# Mutating a nanobody against a Brevibacillus phage ABA sandwich domain

The target is a phage ABA sandwich domain-containing protein from Brevibacillus, of which the sequence shown may be a single domain. The site lies on a set of strands spanning Asp62 to Glu86, their connecting loops and an adjacent helix, and it mixes nonpolar side chains with many acidic ones. All structures and binding effects described here are computed, not measured.

Target sequence: MTEQQIIETLATKVMGWEKRDLQELDYWYHDGKVICRRGNWNPLQNKADAWMIVKKLEQEFDAVCLMKEGEEWRFYVGRYDADEYEATAPTAQEAICNVAIKAVEATE

The binder is a 116-residue nanobody, numbered sequentially along its chain rather than by an antibody convention.

Starting nanobody: QVQLQESGGGLVQPGGSLRLSCAASGDVSRIFSMGWYRQSPGKQRELVATITRRGRTRHVYSVKGRFTISRENAKNAWYLQMNSLKPEDTGVYYCHAILLGFDQSWGQGTQVTVSS

This is the structural model for those sequences.
Amino acid sequence: MTEQQIIETLATKVMGWEKRDLQELDYWYHDGKVICRRGNWNPLQNKADAWMIVKKLEQEFDAVCLMKEGEEWRFYVGRYDADEYEATAPTAQEAICNVAIKAVEATE
Amino acid sequence: QVQLQESGGGLVQPGGSLRLSCAASGDVSRIFSMGWYRQSPGKQRELVATITRRGRTRHVYSVKGRFTISRENAKNAWYLQMNSLKPEDTGVYYCHAILLGFDQSWGQGTQVTVSS
Repeated sequence: MTEQQIIETLATKVMGWEKRDLQELDYWYHDGKVICRRGNWNPLQNKADAWMIVKKLEQEFDAVCLMKEGEEWRFYVGRYDADEYEATAPTAQEAICNVAIKAVEATE
Repeated sequence: QVQLQESGGGLVQPGGSLRLSCAASGDVSRIFSMGWYRQSPGKQRELVATITRRGRTRHVYSVKGRFTISRENAKNAWYLQMNSLKPEDTGVYYCHAILLGFDQSWGQGTQVTVSS
């Protein structure tokens, strides 16, 4: 997947947002409200954007853990006696996004 | 509360073996994943191996084929079998639990020294 494909998957499949164009401007939308300009959200790069994904996953999973391991980061989510996902990456944002992608791909 | 206590560390020669044990007590039903971590002098703590409630294991590349994580459910105990030990494996080894919710627990550590 390209970086843009990852971001769009995370916005739509994890956050539940939809694309909306209003007055020739591009937005993410949810529940009839503007969330942000589509170019202004990048959880692969921005820590605050990635943390929005963590908060969403906390609603879906029974255990959530982010750990620093030497020069890399590990992120883990799990449901009691069911599925679990984890990834390691050079940044916390990448580890979080990689886990979230694994989780939504498993349900498709 | 979950309490973890490691044991089994010591001094061994290169090529030798050790078996580390981690005993869990308290609310052990909250444990989702157990792991072994190590910290060498002057370095940050790093992952060695993990095992989940369903028994799925993962080992980092540097220890694959040499170390094996396992568990004994009847004793609420986890193990790290360390074979073909190298000086680079020297460090303090910690047992770690990912717990229900957003919680975790660490043991106090056990020293492993690999030296001629």

## Round 1: G101R

Gly101, in the binder's CDR3, forms backbone hydrogen bonds with the target's Asp62 and Val64. Relative to the starting design, G101R is likely neutral for binding, and it is not kept. Arginine retains only the Asp62 bond, while the binder's His96 gains contact with target Met67, perhaps compensating.

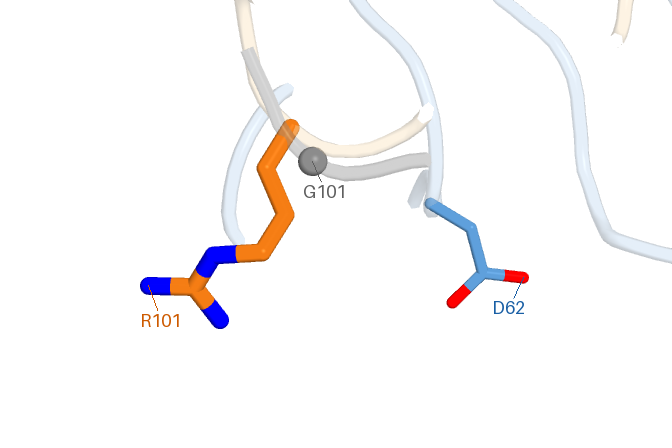
G101R beside target Asp62, with the old side chain gray, the new one orange and target residues blue, as in all close-ups. Here and below, any dashes link polar atoms that lie close in one sampled model; a bond that most other predictions lack is treated as absent in the text.

## Round 2: T52S+G101H

Thr52 in CDR2 touches and hydrogen-bonds to target Glu84, and Gly101 has its two backbone bonds. The T52S+G101H variant is predicted to associate more readily than the starting design and becomes the best design so far. Ser52 only grazes Glu84, and His101 bonds to Asp62 alone. Binder His96 and Gln104 gain contacts with target Met67 and Cys65, but others are lost, so the contacts offer no clear explanation.

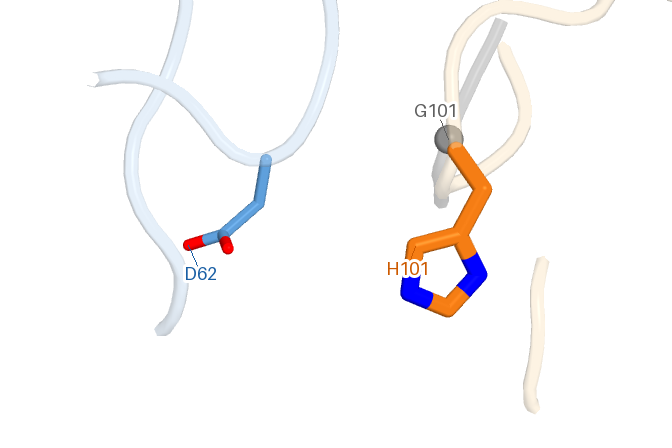
G101H beside target Asp62.

## Round 3: S33R+S52N

Ser33 in CDR1 and Ser52 in CDR2 only brush the target's Tyr76 and Glu84, respectively. S33R+S52N makes the nanobody bind better in the model, and both mutations are carried forward. Arg33 lies against Tyr76 and forms a salt bridge with target Glu86, while Asn52 hydrogen-bonds to Glu84. Both longer side chains plausibly suit this acidic strand, although their contributions cannot be separated.

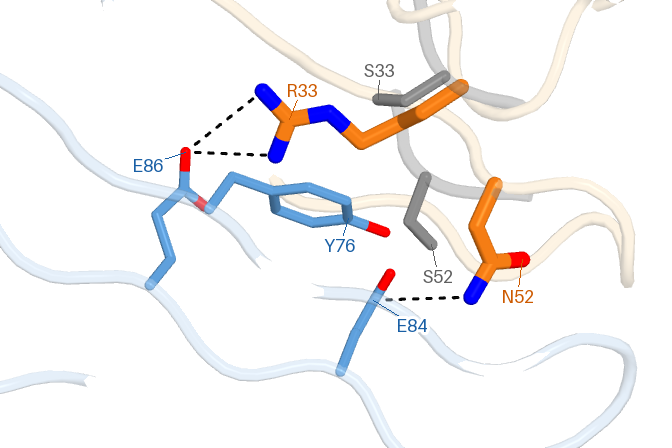
S33R+S52N with target Tyr76, Glu84 and Glu86.

## Round 4: R53F

Arg53 in CDR2 rests against target Tyr80 and hydrogen-bonds to it. Placed in the best design so far, R53F leaves predicted binding about where it was, and arginine stays. Phenylalanine keeps the Tyr80 contact without the hydrogen bond, suggesting that the bond contributes little in this design.

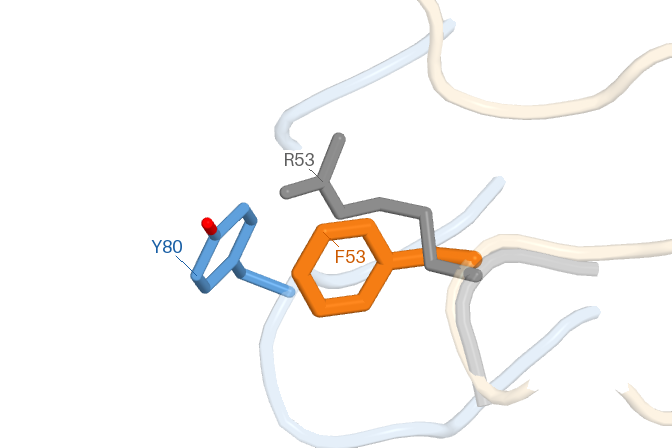
R53F beside target Tyr80.

## Round 5: R54V+H101G

The binder's Arg54, in CDR2, touches target Asp81, and His101 has one backbone bond, to Asp62. The computed affinity of R54V+H101G is higher than that of the best design so far, which it replaces. The new valine contacts target Ala82, and glycine restores the Val64 bond. Next to it, Phe102 now reaches Trp51 and Val54 of the target's helix. A better-seated CDR3 may be responsible, though neither mutation is tested alone.

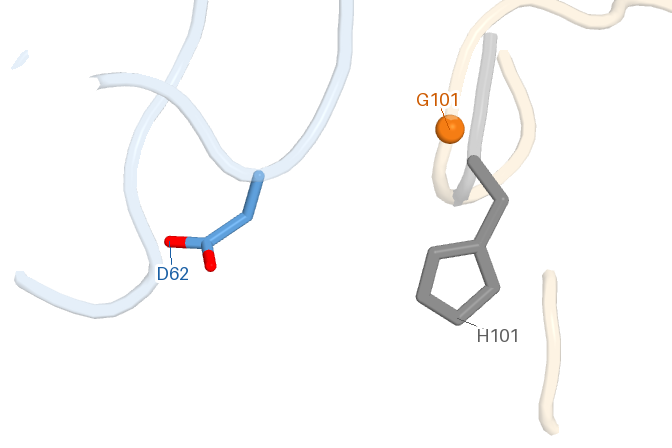
H101G beside target Asp62.

## Round 6: R33T+F102T

Arg33 engages target Tyr76 and Glu86, while Phe102 in CDR3 lies among the target's Trp51, Val54, Glu58, Val64, Cys65 and Leu66. With R33T+F102T, the nanobody may well bind far less avidly, and the pair is discarded. Thr33 hydrogen-bonds to Tyr76 but cannot form the salt bridge, and Thr102 touches only Glu58. The lost charge pair and the vacated hydrophobic patch are both plausible causes.

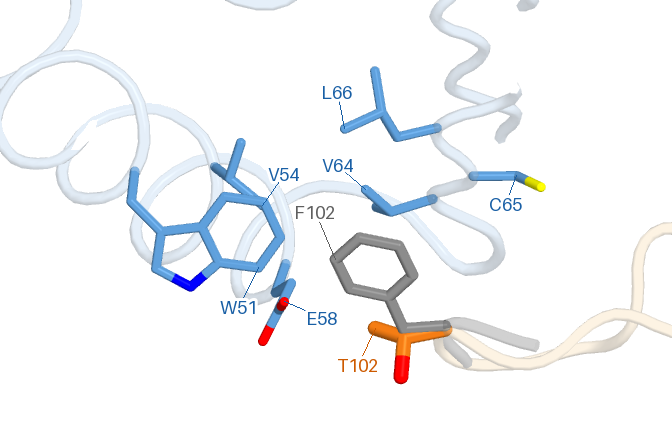
F102T with target Trp51, Val54, Glu58, Val64, Cys65 and Leu66.

## Round 7: F32Y

Phe32 in CDR1 contacts the target's Ala63, Tyr76, Gly78, Arg79 and Tyr80. Relative to the best design so far, F32Y is likely beneficial for binding, and it is adopted. Tyrosine keeps most of those contacts, exchanges Tyr80 for Asp81, and hydrogen-bonds to the backbone of Arg79 and Asp81. The added hydroxyl presumably anchors a ring that already fits the site.

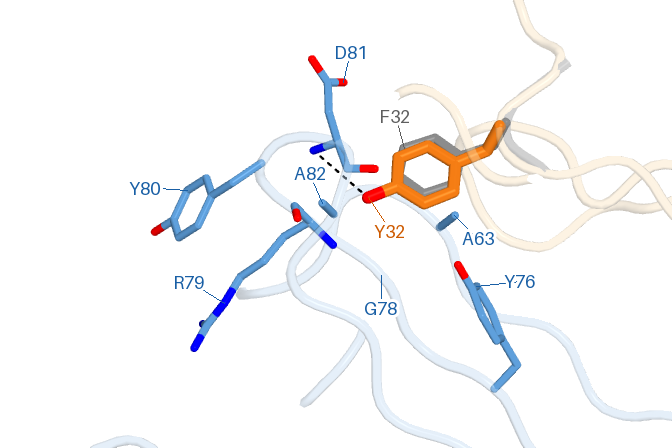
F32Y with target Ala63, Tyr76 and the Gly78 to Ala82 segment.

## Round 8: G101P

Gly101 again pairs with the backbone of target Asp62 and Val64. The G101P variant is expected to associate less readily than the best design so far, so glycine remains. Proline, which has no amide hydrogen to donate, loses the Asp62 bond that arginine and histidine both preserved. Its rigid ring may also disturb the neighboring Phe102, which loses the target's Trp51, Val54 and Cys65.

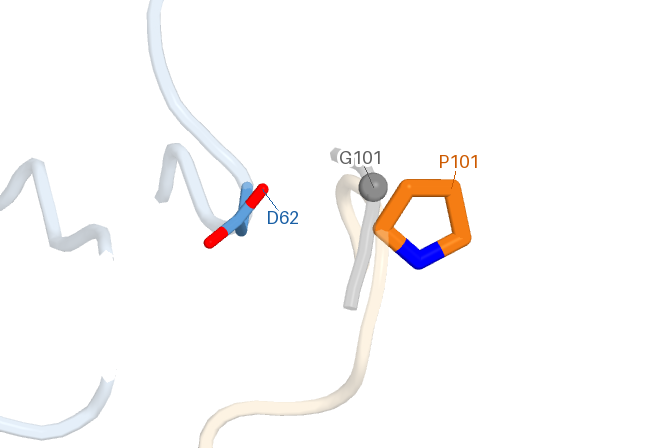
G101P beside target Asp62.

## Round 9: Y32L

Tyr32 spans the target from Ala63 and Tyr76 to the backbone of Arg79 and Asp81. Y32L makes the nanobody bind much worse in the model and is rejected. Leucine touches only Gly78 and Arg79 and forms neither hydrogen bond. Hydrophobicity alone therefore seems insufficient here, and a new salt bridge between binder Arg58 and target Glu86 does not make up the difference.

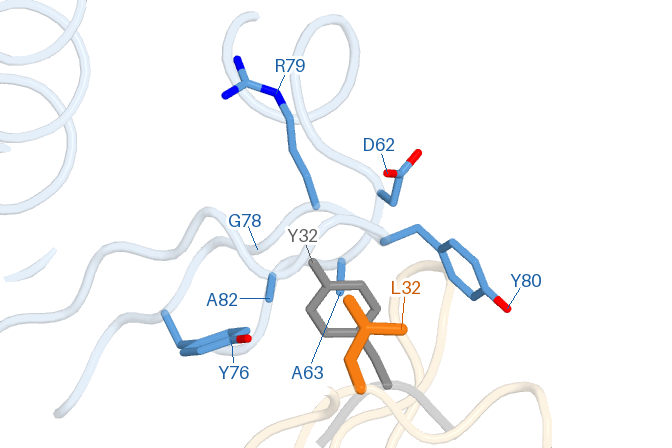
Y32L amid target residues including Ala63, Tyr76, Gly78 and Arg79.

## Round 10: R53K+L99D

Arg53 now forms a salt bridge with target Asp81, whereas Leu99 in CDR3 only skims Ala63. R53K+L99D shifts predicted binding very unfavorably and is not retained. The variant cannot be placed reliably on the target, so its contacts are unknown. Since lysine preserves the charge, an aspartate introduced near an acidic surface is a reasonable suspect, but that is conjecture.

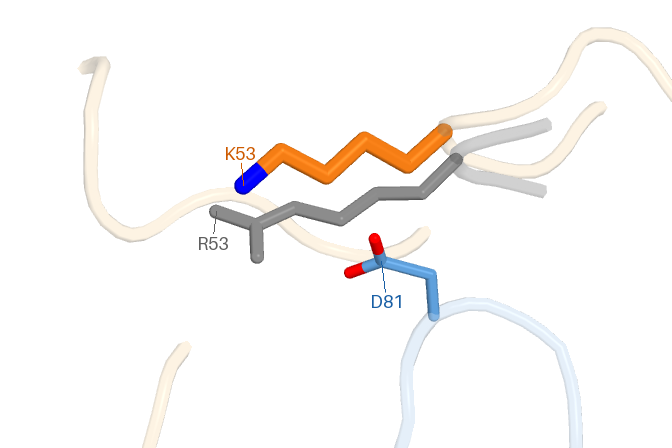
R53K beside target Asp81, with the variant laid onto the earlier design's pose.

## Round 11: Y32F+R33P

Tyr32 bonds to the backbone of target Arg79 and Asp81, and Arg33 pairs with Glu86. The computed affinity of Y32F+R33P is far lower than that of the best design so far, which stands. Both new residues still touch the target, Pro33 at Tyr76, but their hydrogen bonds and salt bridge are gone. The drop exceeds the gain from F32Y, suggesting that proline adds a cost of its own.

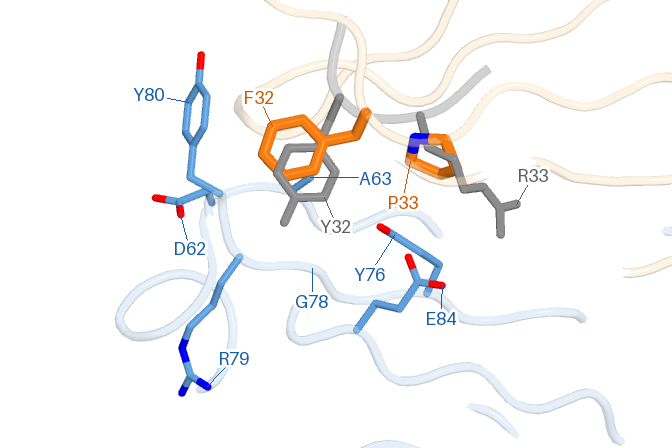
Y32F+R33P amid target residues including Ala63, Tyr76, Arg79 and Glu84.

## Round 12: Y32N+I98Y

Tyr32 lies along the target's Gly78 and Arg79, and Ile98 in CDR3 contacts Cys65 and Tyr76. With Y32N+I98Y, the nanobody may well bind far less avidly, and neither mutation is kept. Asn32 touches Ala63 and hydrogen-bonds to Tyr76 but no longer reaches Gly78, Arg79 or Asp81. Tyr98 adds a Met67 contact and a hydrogen bond to Glu86, while binder Tyr37 and Gln104 lose their bonds to target Glu69 and Leu66. The losses apparently outweigh the gains.

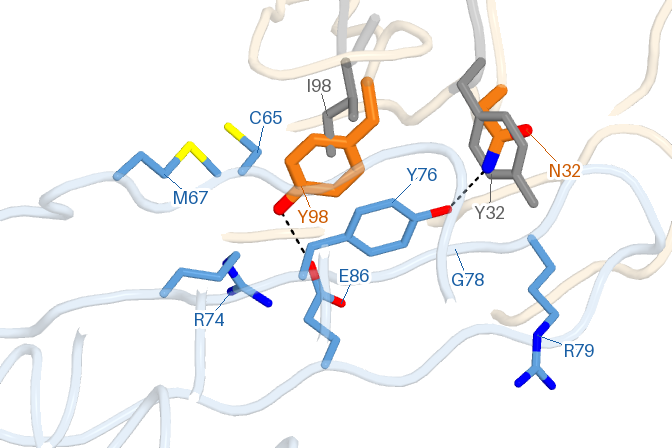
Y32N+I98Y amid target residues including Cys65, Met67, Tyr76 and Glu86.

## Round 13: Y32A+R53K

Tyr32 and Arg53 both engage target Asp81, through a backbone hydrogen bond and a salt bridge, respectively. Relative to the best design so far, Y32A+R53K is likely very detrimental to binding, and it is dropped. Ala32 scarcely reaches Ala63, and Lys53 only brushes Tyr80. Together they release the target's Tyr80–Asp81 loop, which probably accounts for the decline.

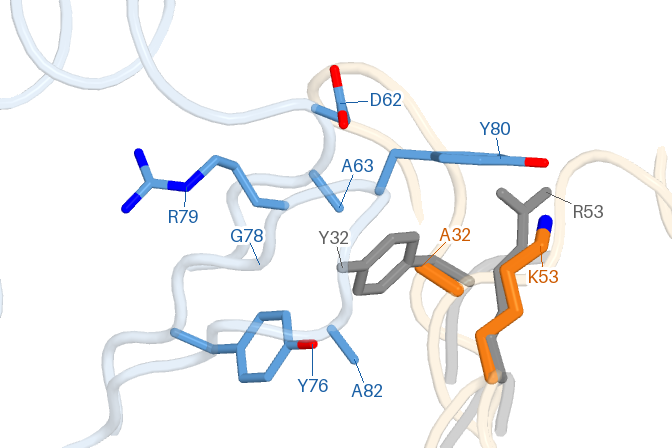
Y32A+R53K amid target residues including Ala63, Tyr76, Arg79 and Tyr80.

## Round 14: L100Y+F102I

In CDR3, Leu100 touches target Asp62, and Phe102 occupies the patch between helix and strand. The L100Y+F102I variant is predicted to associate about as readily as the best design so far and does not replace it. Tyr100 keeps the Asp62 contact, while Ile102 retains Trp51, Glu58 and Val64. A bulky aliphatic residue may thus suffice at 102, unless Tyr100 masks a loss.

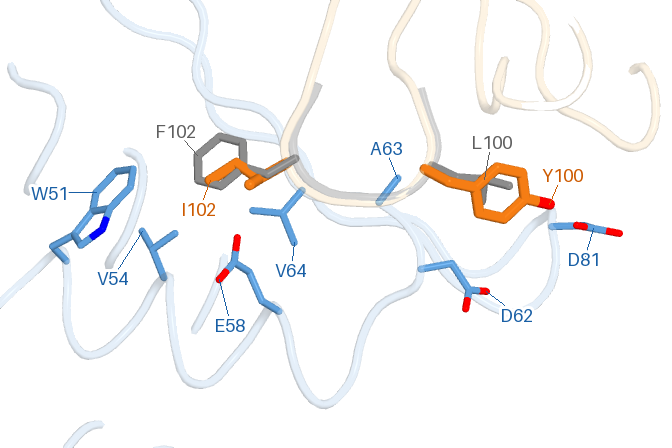
L100Y+F102I amid target residues including Trp51, Glu58, Asp62 and Val64.

## Round 15: Y32F+L99F

Tyr32 makes its two bonds to the target backbone, and Leu99 has marginal contact with Ala63. Y32F+L99F makes the nanobody bind much worse in the model and is set aside. Phe32 keeps broad contact but loses both bonds, and Phe99 still only skims Ala63. The missing hydroxyl probably explains part of the drop, but the contacts do not account for its size.

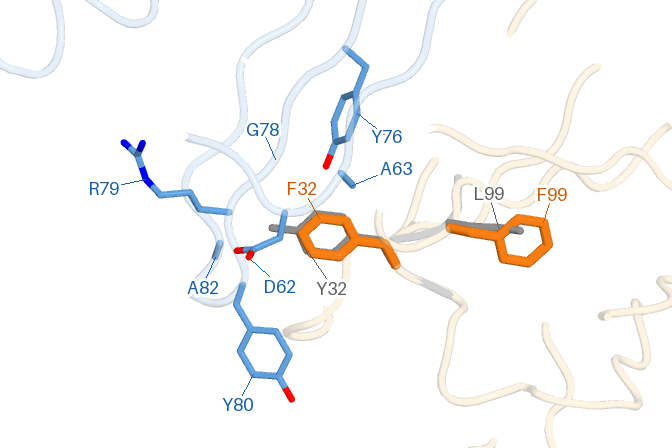
Y32F+L99F amid target residues including Asp62, Ala63, Tyr76 and Arg79.

## Round 16: Y32D+R33F

Tyr32 and Arg33 both touch target Tyr76, and they reach Asp81 and Glu86, respectively. Placed in the best design so far, Y32D+R33F shifts predicted binding sharply for the worse and is rejected. No dependable binding geometry emerges. Removing the ring at 32 and making CDR1 more negative against an acidic surface could both contribute.

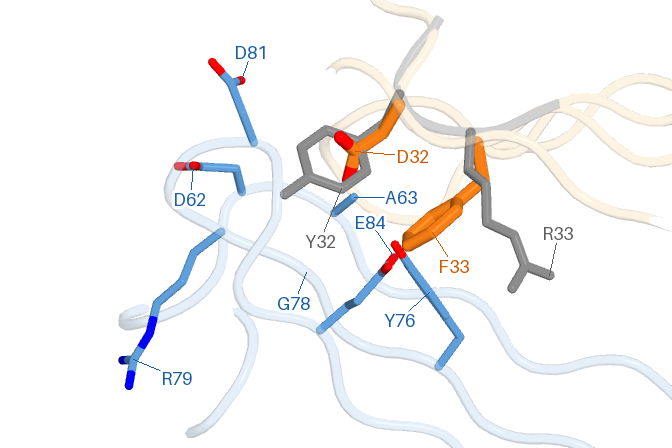
Y32D+R33F, laid onto the earlier design's pose, near target residues including Asp62, Tyr76, Asp81 and Glu84.

## Round 17: R53S+Q104H

Arg53 pairs with target Asp81, while Gln104 in CDR3 touches Cys65 and hydrogen-bonds to the backbone of Leu66. The computed affinity of R53S+Q104H is far lower, and the best design so far is unchanged. The modelled arrangement is too uncertain to interpret. Serine cannot form the salt bridge and histidine may miss the backbone bond, but the responsibility cannot be apportioned.

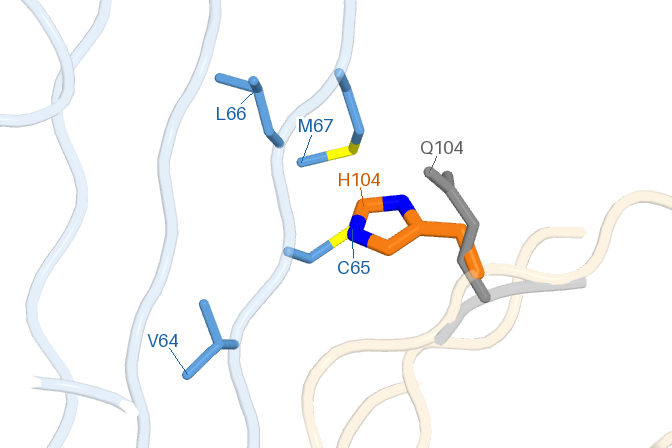
Q104H, laid onto the earlier design's pose, beside target Val64, Cys65, Leu66 and Met67.

## The final design

The best design overall comes from round 7 and differs from the start by F32Y+S33R+T52N+R54V. It is predicted to bind far better than the starting nanobody, and its interface is modelled with confidence.

Final nanobody: QVQLQESGGGLVQPGGSLRLSCAASGDVSRIYRMGWYRQSPGKQRELVATINRVGRTRHVYSVKGRFTISRENAKNAWYLQMNSLKPEDTGVYYCHAILLGFDQSWGQGTQVTVSS

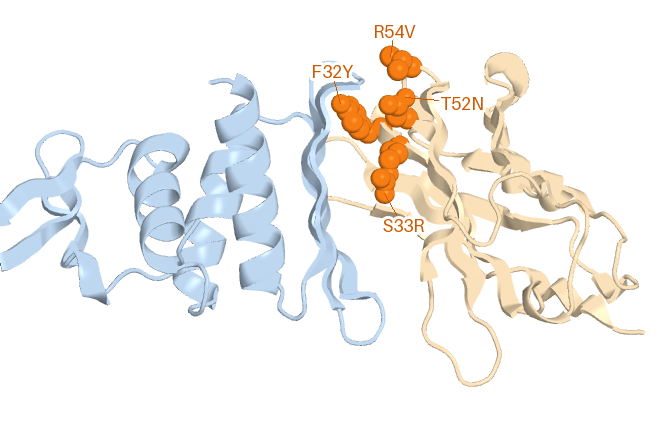
The whole final complex, with the target pale blue, the binder pale orange and the side chains that differ from the start as orange spheres.

## What this target asks of a binder

The clearest preference in the predictions is for tyrosine at binder position 32, combining a broad ring with hydrogen bonds to the backbone of target Arg79 and Asp81. They also favor positive or hydrogen-bonding partners for the target's acids: Arg33 for Glu86, Asn52 for Glu84 and Arg53 for Asp81. That evidence comes mostly from paired mutations, and phenylalanine is tolerated at 53 in an earlier design.

In CDR3, the predictions favor a large hydrophobic residue at 102, facing target Trp51 and Val64, and a backbone at 101 that can bond to Asp62. Glycine there also bonds to Val64. Binder Tyr37, Val54, His96, Ile98, Leu100 and Gln104 provide supporting contacts whose individual value is untested.

The models argue against proline at 101 and against replacing Tyr32, particularly with a nonaromatic residue. More tentatively, they disfavor losing Arg33, placing a small polar residue at 102, changing Leu99, or bringing new negative charge to this acidic surface.